Mutating a nanobody against a DUF4279 domain-containing protein

The target is a DUF4279 domain-containing protein from Pseudomonadota, possibly shown here as one domain of a longer chain: MGIAEHSVVSFRIFGDGLVPSEVTSILGCEPTHSCAKGDIRVGPKTGNKYVEKTGLWSLAAEDRRPEDIPAQILEILGKFPEDPAVWAILRSRYTMDFFCGVFMGSSNDGLEFSPEVLGALSSRGISLSLDIYDPSED

The starting binder is a nanobody, with residues numbered sequentially along the chain: QVQLQESGGGLVQPGGSLRLSCAASGDISNINSVGWYRQSPGKQRELVATIFIEGLTYHVYSVKGRFTISRENAKNAWYLQMNSLKPEDTGVYYCHALDFRRRHSWGQGTQVTVSS

All structures and binding outcomes below are computed, not measured, and would need experiments to confirm them.

The first candidate carried L56E. Swapping it in was predicted to leave the nanobody a weaker binder of the target, so the starting design remained the running best. Leu56, in CDR2, had rested against the target's Val8 and Ala60. The model gave no reliable placement for Glu56. A likely reason is that a charged side chain is poorly suited to these apolar neighbors.

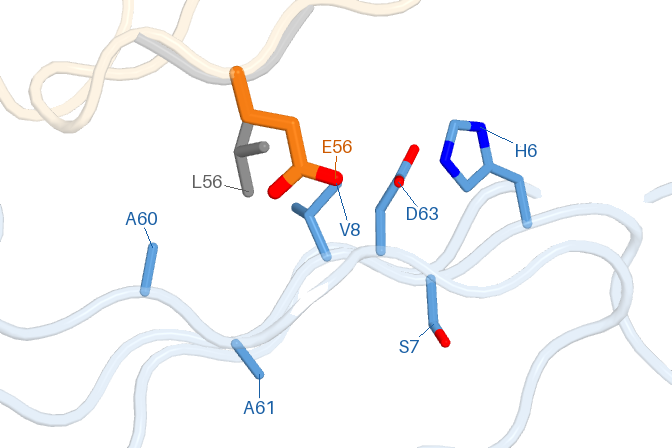
L56E laid onto the earlier design's pose, with the old side chain in gray, the new one in orange and target residues including Val8, Ala60 and Asp63 in blue. In every panel, a dashed line is a polar contact in that particular model; a bond that most other predictions lack is treated as absent in the text.

The next candidate was D27A + I28V + Y58R. Scored against the target, it showed a predicted loss in affinity and was not carried forward. In CDR1, Asp27 had formed a salt bridge with the target's Lys53, and Ile28 had sat on its Tyr50. In CDR2, Tyr58 had hydrogen-bonded to Glu5 and lain against His6 and Phe103. None of the replacements had a trustworthy pose. Losing the tyrosine's ring and hydroxyl may have hurt, but the three mutations cannot be separated.

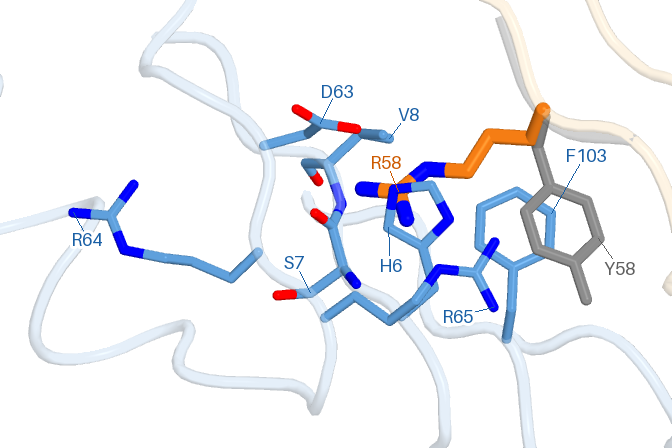
Y58R laid onto the earlier design's pose, near the target's His6, Arg65 and Phe103.

Next came S29R + S33T + E54T. For binding to the target, this set was predicted to be detrimental, and the running best was kept. Ser29 in CDR1 had touched the target's Glu52 and Lys53, while Ser33 had only grazed Tyr133. Glu54 in CDR2 had done more, hydrogen-bonding to Ser10 and Ser58 and resting against Thr32 and Ala60. The new contacts could not be modelled with confidence. Threonine is shorter than glutamate and uncharged, so it may not have replaced those polar links.

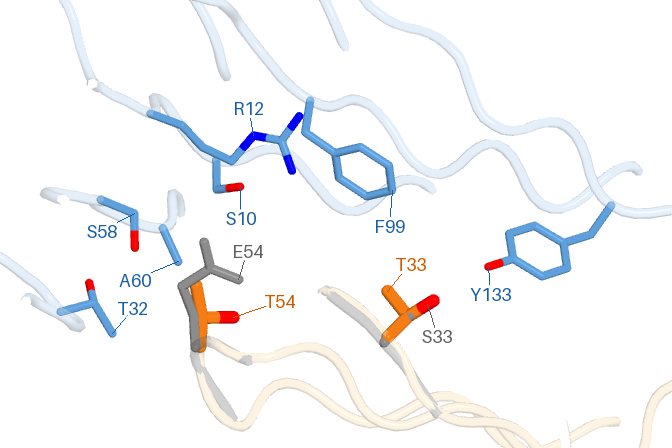
E54T and S33T laid onto the earlier design's pose, near the target's Ser10, Thr32, Ser58 and Tyr133.

F52I + F100G followed. Swapping in this pair was expected to leave the nanobody a weaker binder, and neither mutation was carried forward. Phe52 in CDR2 had lain against the target's Val8, Phe99 and Phe103; Phe100 in CDR3 had covered Arg12, Phe14 and Leu56. The variant's own contacts remained uncertain. Together the mutations removed two aromatic rings, and glycine left no side chain at all at position 100, which probably cost apolar contact.

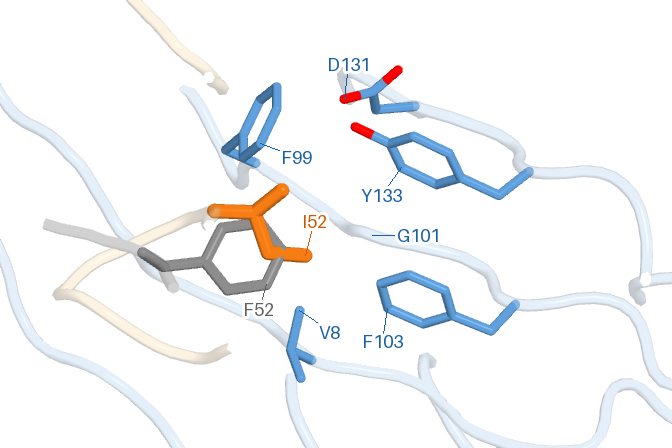
F52I beside the target's Val8, Phe99 and Phe103.

The following candidate combined D27E + S29H + E54V. Scored against the target, it gave a predicted loss in affinity, leaving the running best unchanged. Asp27 had been paired with the target's Lys53, Ser29 had touched Glu52 and Lys53, and Glu54 had hydrogen-bonded to Ser10 and Ser58. No replacement could be placed dependably. Valine's side chain cannot hydrogen-bond, which may explain part of the loss, though the other two mutations could also have contributed.

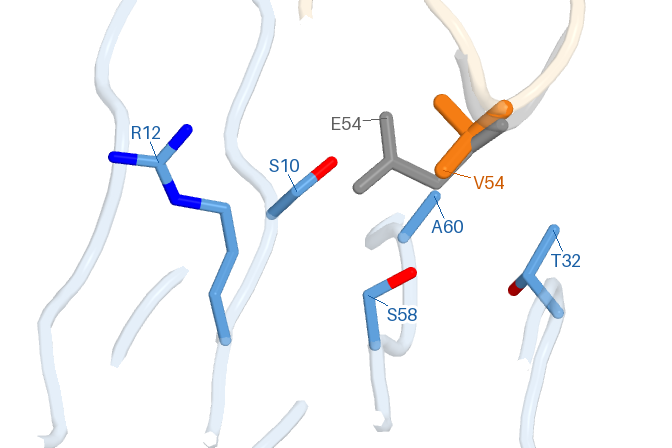
E54V beside the target's Ser10, Thr32, Ser58 and Ala60.

S29T + F52H + F100G was then tried on the same running best. For binding to the target, the combination was predicted to be detrimental, and it was set aside. Ser29 had met the target's Glu52 and Lys53, Phe52 had rested on Val8, Phe99 and Phe103, and Phe100 had covered Arg12, Phe14 and Leu56. The modelled pose was too uncertain to show what replaced them. Histidine is more polar than phenylalanine, and glycine has no side chain, so apolar contact was probably lost.

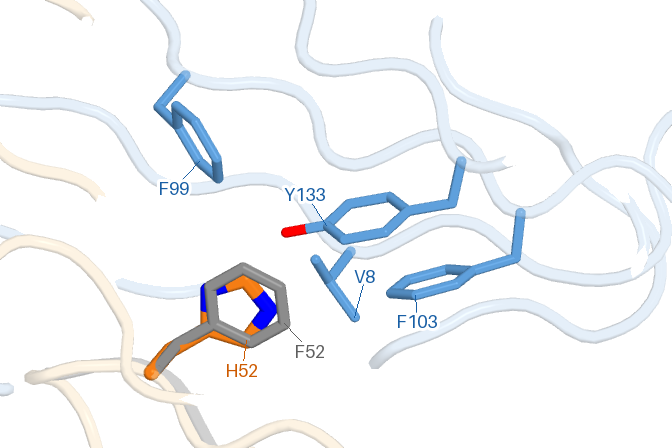
F52H laid onto the earlier design's pose, near the target's Val8, Phe99 and Phe103.

Y58W was tested alone. Swapping it in was predicted to leave the nanobody a weaker binder of the target, so Tyr58 stayed. That CDR2 tyrosine had hydrogen-bonded to the target's Glu5 while its ring lay against His6 and Phe103. Trp58 had no dependable pose. Tryptophan keeps an aromatic system but is larger and lacks the hydroxyl, which suggests that a ring alone is not enough here.

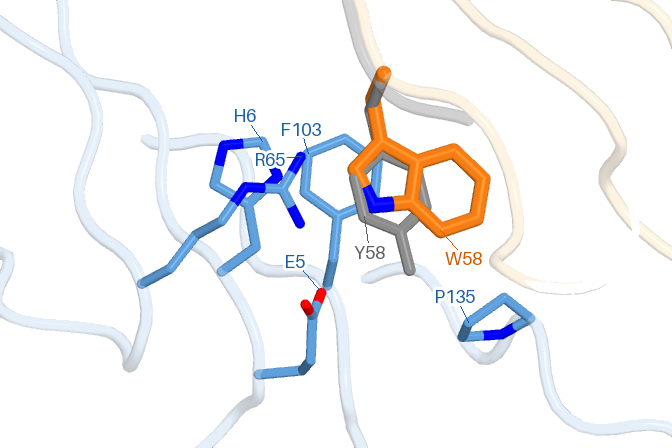
Y58W beside the target's Glu5, His6 and Phe103.

L98R was another single mutation. Scored against the target, it produced a large predicted gain in affinity and became the new running best. Leu98, in CDR3, had rested against the target's Asp131. Arg98 kept that contact and added a salt bridge, a natural match of opposite charges. Elsewhere, the binder's Leu47 gained contact with the target's Pro135, and Thr50 and Phe52 both reached Tyr133.

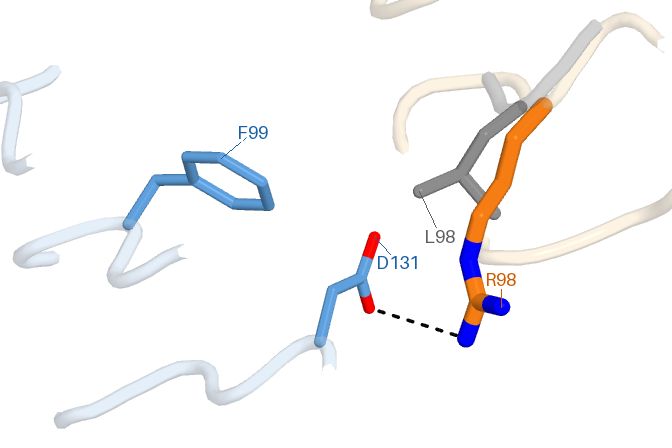
L98R beside the target's Asp131 and Phe99.

On that design, D27T + I53V + R102N was introduced. For binding to the target, this set was predicted to be strongly detrimental, and none of it was kept. Asp27 had touched the target's Lys53, Ile53 in CDR2 had rested on His33, and Arg102 in CDR3 had only skimmed Ser129, Leu130 and Asp131. The replacements could not be placed reliably. These modest earlier contacts do not explain so large a drop.

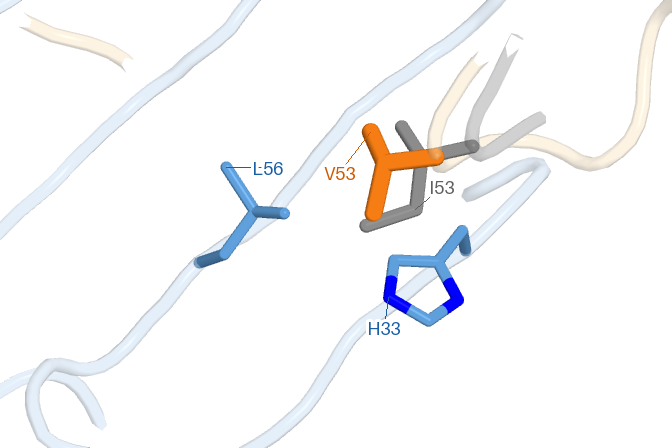
I53V beside the target's His33 and Leu56.

I28Q + E54T + R102L came next. Swapping in these mutations was predicted to leave a far weaker binder, and the L98R design remained the running best. Ile28 had sat on the target's Tyr50, Glu54 had hydrogen-bonded to Ser10 and Ser58, and Arg102 had made only slight contact near Asp131. The new arrangement was not modelled confidently. Replacing glutamate with the shorter, uncharged threonine may again have weakened the polar network, but the mutations were not tested apart.

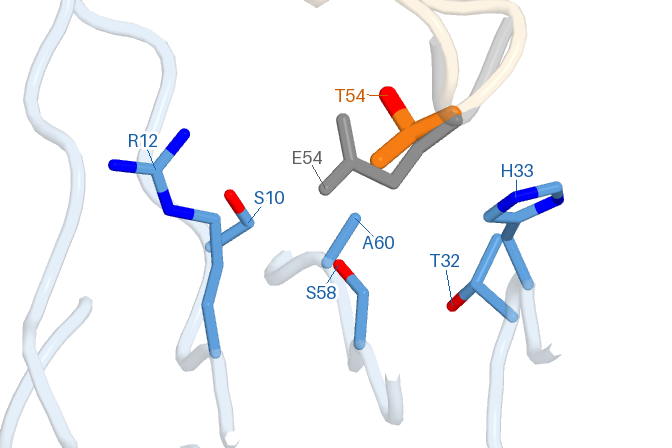
E54T laid onto the earlier design's pose, near the target's Ser10, Thr32 and Ser58.

The next candidate paired N32W + L56H. Scored against the target, it showed a predicted gain in affinity, and both mutations were carried forward. Asn32 in CDR1 had hydrogen-bonded to the target's Arg12; Trp32 instead spread over Ser10, Arg12, Ser58 and Phe99. In CDR2, His56 kept Leu56's contact with Val8, touched Ala60 and hydrogen-bonded to Asp63. Glu54 lost some contact with Ser10 and Ser58, while Phe100 gained Thr54. The added aromatic surface and polar link may both have helped; their shares are unknown.

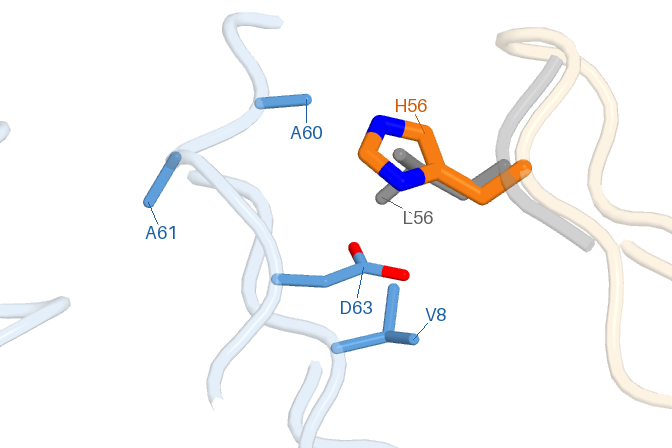
L56H beside the target's Val8, Ala60 and Asp63.

F52L + Y58F was tried on this updated design. For binding to the target, the pair was predicted to be strongly detrimental, and it was dropped. Phe52 had lain against the target's Val8, Phe99, Phe103 and Tyr133. Tyr58 had hydrogen-bonded to Glu5 and touched His6, Phe103 and Pro135. Neither new side chain had a dependable pose. Leucine lacks a ring and phenylalanine lacks the hydroxyl, so each mutation removed a feature that may matter.

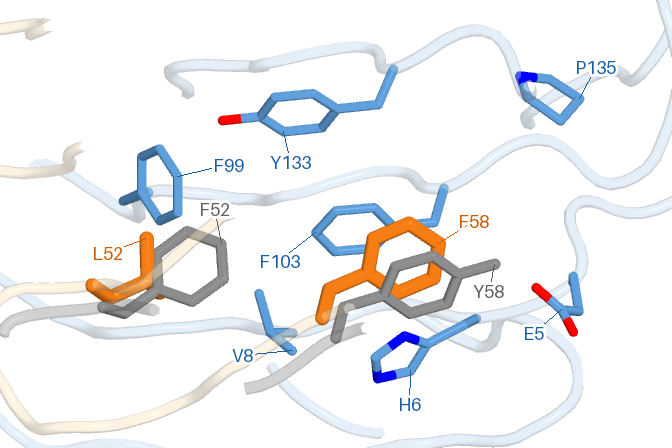
F52L and Y58F beside the target's Glu5, Val8, Phe99, Phe103 and Tyr133.

D27E was then examined alone. Swapping it in was predicted to leave an about equally good binder, so the running best kept Asp27. The aspartate had formed a salt bridge with the target's Lys53, whereas Glu27, with the same charge on a longer side chain, held no lasting contact. The similar outcome suggests that this salt bridge contributed little overall.

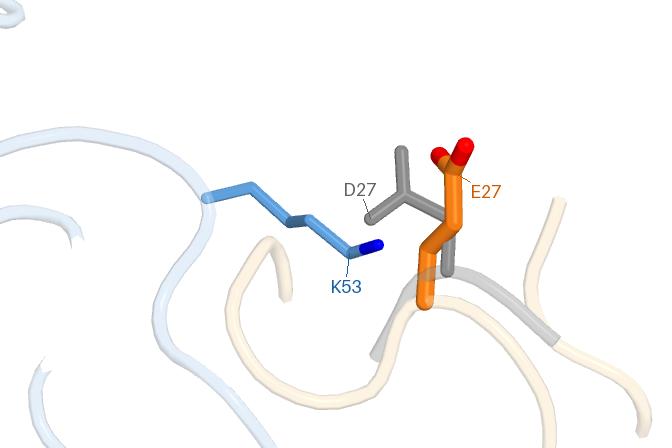
D27E beside the target's Lys53.

I53F + R98I followed. Scored against the target, the pair gave roughly no predicted change in affinity, and it was not carried forward. Phe53 stayed on the target's His33 and added Leu56. Ile98 lost Arg98's salt bridge and only brushed Asp131 and Tyr133. Smaller contacts from Ser29, Glu72 and Phe100 also disappeared. The larger apolar side chain at 53 may have offset the lost charge pairing, but the pair cannot show this directly.

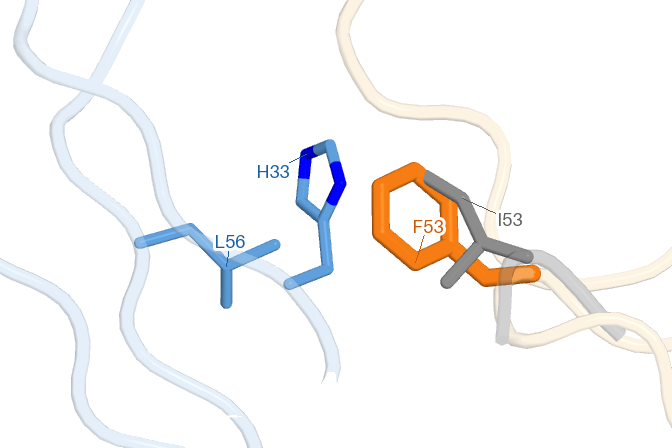
I53F beside the target's His33 and Leu56.

T50Y + I53V was the next pair. For binding to the target, it was predicted to be detrimental, and the running best stood. Both CDR2 replacements kept their predecessors' main contacts: Tyr50 of the binder with the target's Tyr133, and Val53 with His33. Elsewhere, Tyr58 no longer rested on Glu5, and Asn76 lost its hydrogen bond to the target's Tyr50. These small changes do not fully explain the result.

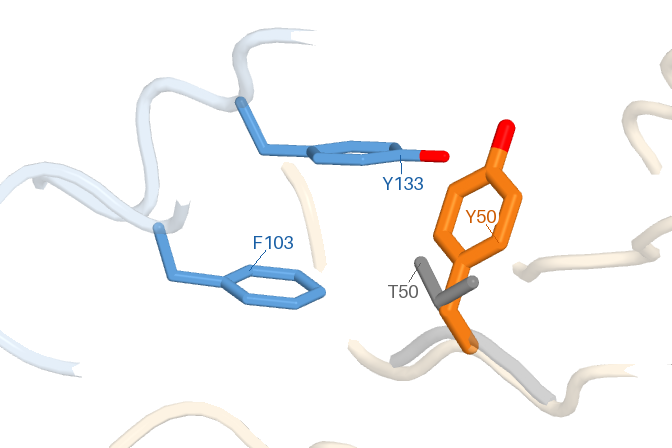
T50Y beside the target's Phe103 and Tyr133.

H56V + R98H + F100R was then built. Swapping in all three was predicted to leave a far weaker binder, and none was kept. Val56 only grazed the target's Val8 and Asp63, losing the histidine's hydrogen bond. His98 still hydrogen-bonded to Asp131 but no longer formed a salt bridge. Arg100 kept Phe14 but lost Thr54 and Leu56. Placing a positive charge in this largely apolar spot, near the target's Arg12, may have been costly, though the three effects are mixed.

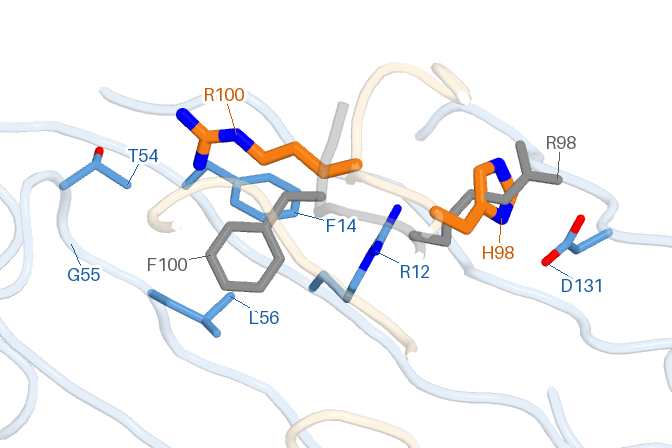
F100R and R98H beside the target's Arg12, Phe14, Leu56 and Asp131.

The next candidate carried S29G + F100L + R103D. Scored against the target, it showed a predicted gain in affinity and became the running best. Ser29 had touched the target's Glu52 and Lys53; Gly29 instead made a backbone hydrogen bond to Tyr50. Leu100 kept Phe14 and Leu56, lost Thr54 and gained a backbone hydrogen bond to Arg12. Residue 103 had no steady contact before or after. Nearby, Asn30 gained hydrogen bonds to Glu52 and the backbone of Lys53, while Asn76 and Arg102 lost contacts. Glycine's flexibility may have helped the loop settle, but no mutation was isolated.

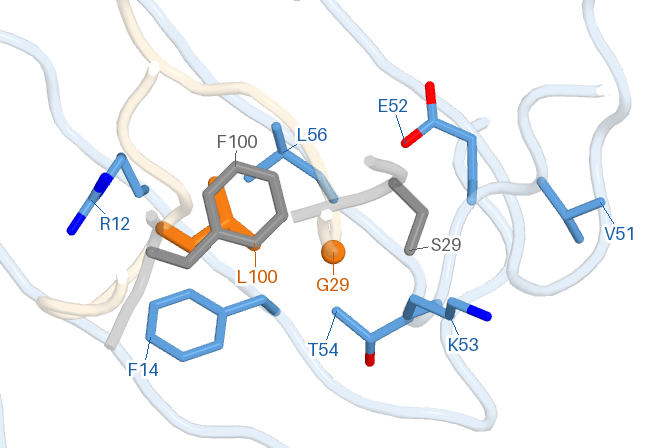
S29G and F100L beside the target's Arg12, Phe14, Glu52, Lys53 and Leu56.

I53S + Y58D was tested on that design. For binding to the target, the pair was predicted to be detrimental, and it was not adopted. Ile53 had rested on the target's His33, and Tyr58 had hydrogen-bonded to Glu5 and touched His6, Phe103 and Pro135. Neither Ser53 nor Asp58 held a steady contact. The new aspartate's negative charge near Glu5 was probably unfavorable.

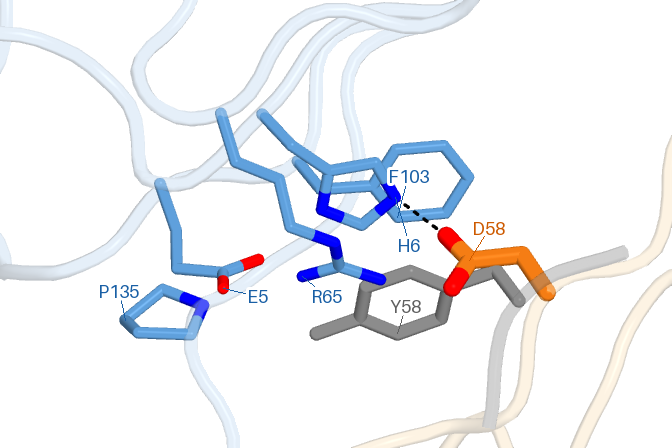
Y58D beside the target's Glu5, His6, Phe103 and Pro135.

The overall best was therefore the S29G + F100L + R103D candidate, which also carried L98R, N32W and L56H. It was predicted to bind far better than the starting design: QVQLQESGGGLVQPGGSLRLSCAASGDIGNIWSVGWYRQSPGKQRELVATIFIEGHTYHVYSVKGRFTISRENAKNAWYLQMNSLKPEDTGVYYCHARDLRRDHSWGQGTQVTVSS

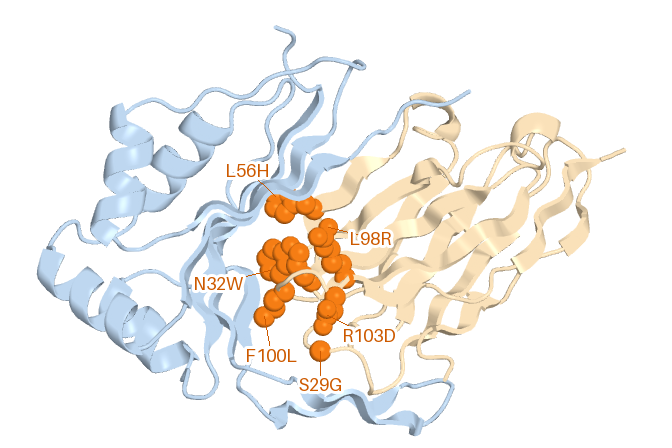
The whole final complex, with the target in pale blue, the binder in pale orange and the side chains that differ from the start as orange spheres.

For this target, the predictions favor a mostly apolar and aromatic interface with a few well-placed polar partners. The clearest lesson is at position 98, where arginine alone brought a large predicted gain by pairing with the target's Asp131. That charge was not indispensable in every setting, since isoleucine there, combined with I53F, roughly held level.

At position 58, the predictions favor tyrosine, which offers both a ring for Phe103 and a hydroxyl near Glu5. Arginine, tryptophan, phenylalanine and aspartate all appeared in weaker candidates, with tryptophan tested alone. Phenylalanine at 52 and glutamate at 54 also look worth keeping: one covers Val8, Phe99 and Phe103, and the other hydrogen-bonds to Ser10 and Ser58. Their replacements always came with other mutations, so that advice is less certain.

Position 56 favors histidine, which can touch Val8 and Ala60 while hydrogen-bonding to Asp63; glutamate alone was predicted to be worse. Tryptophan at 32 suits the surface around Arg12 and Phe99, although it arrived together with that histidine. Position 100 seems to want an apolar side chain against Phe14 and Leu56. Leucine or phenylalanine fits, whereas glycine and arginine appeared only in weaker combinations. Glycine at 29 is promising but not isolated.

Position 53 favors an apolar side chain large enough to cover His33, such as isoleucine or perhaps phenylalanine. Position 27 is more forgiving, at least toward glutamate. The main things to avoid are negative charge at 56 or 58, loss of apolar bulk at 52 or 100, and loss of the polar links made by Glu54.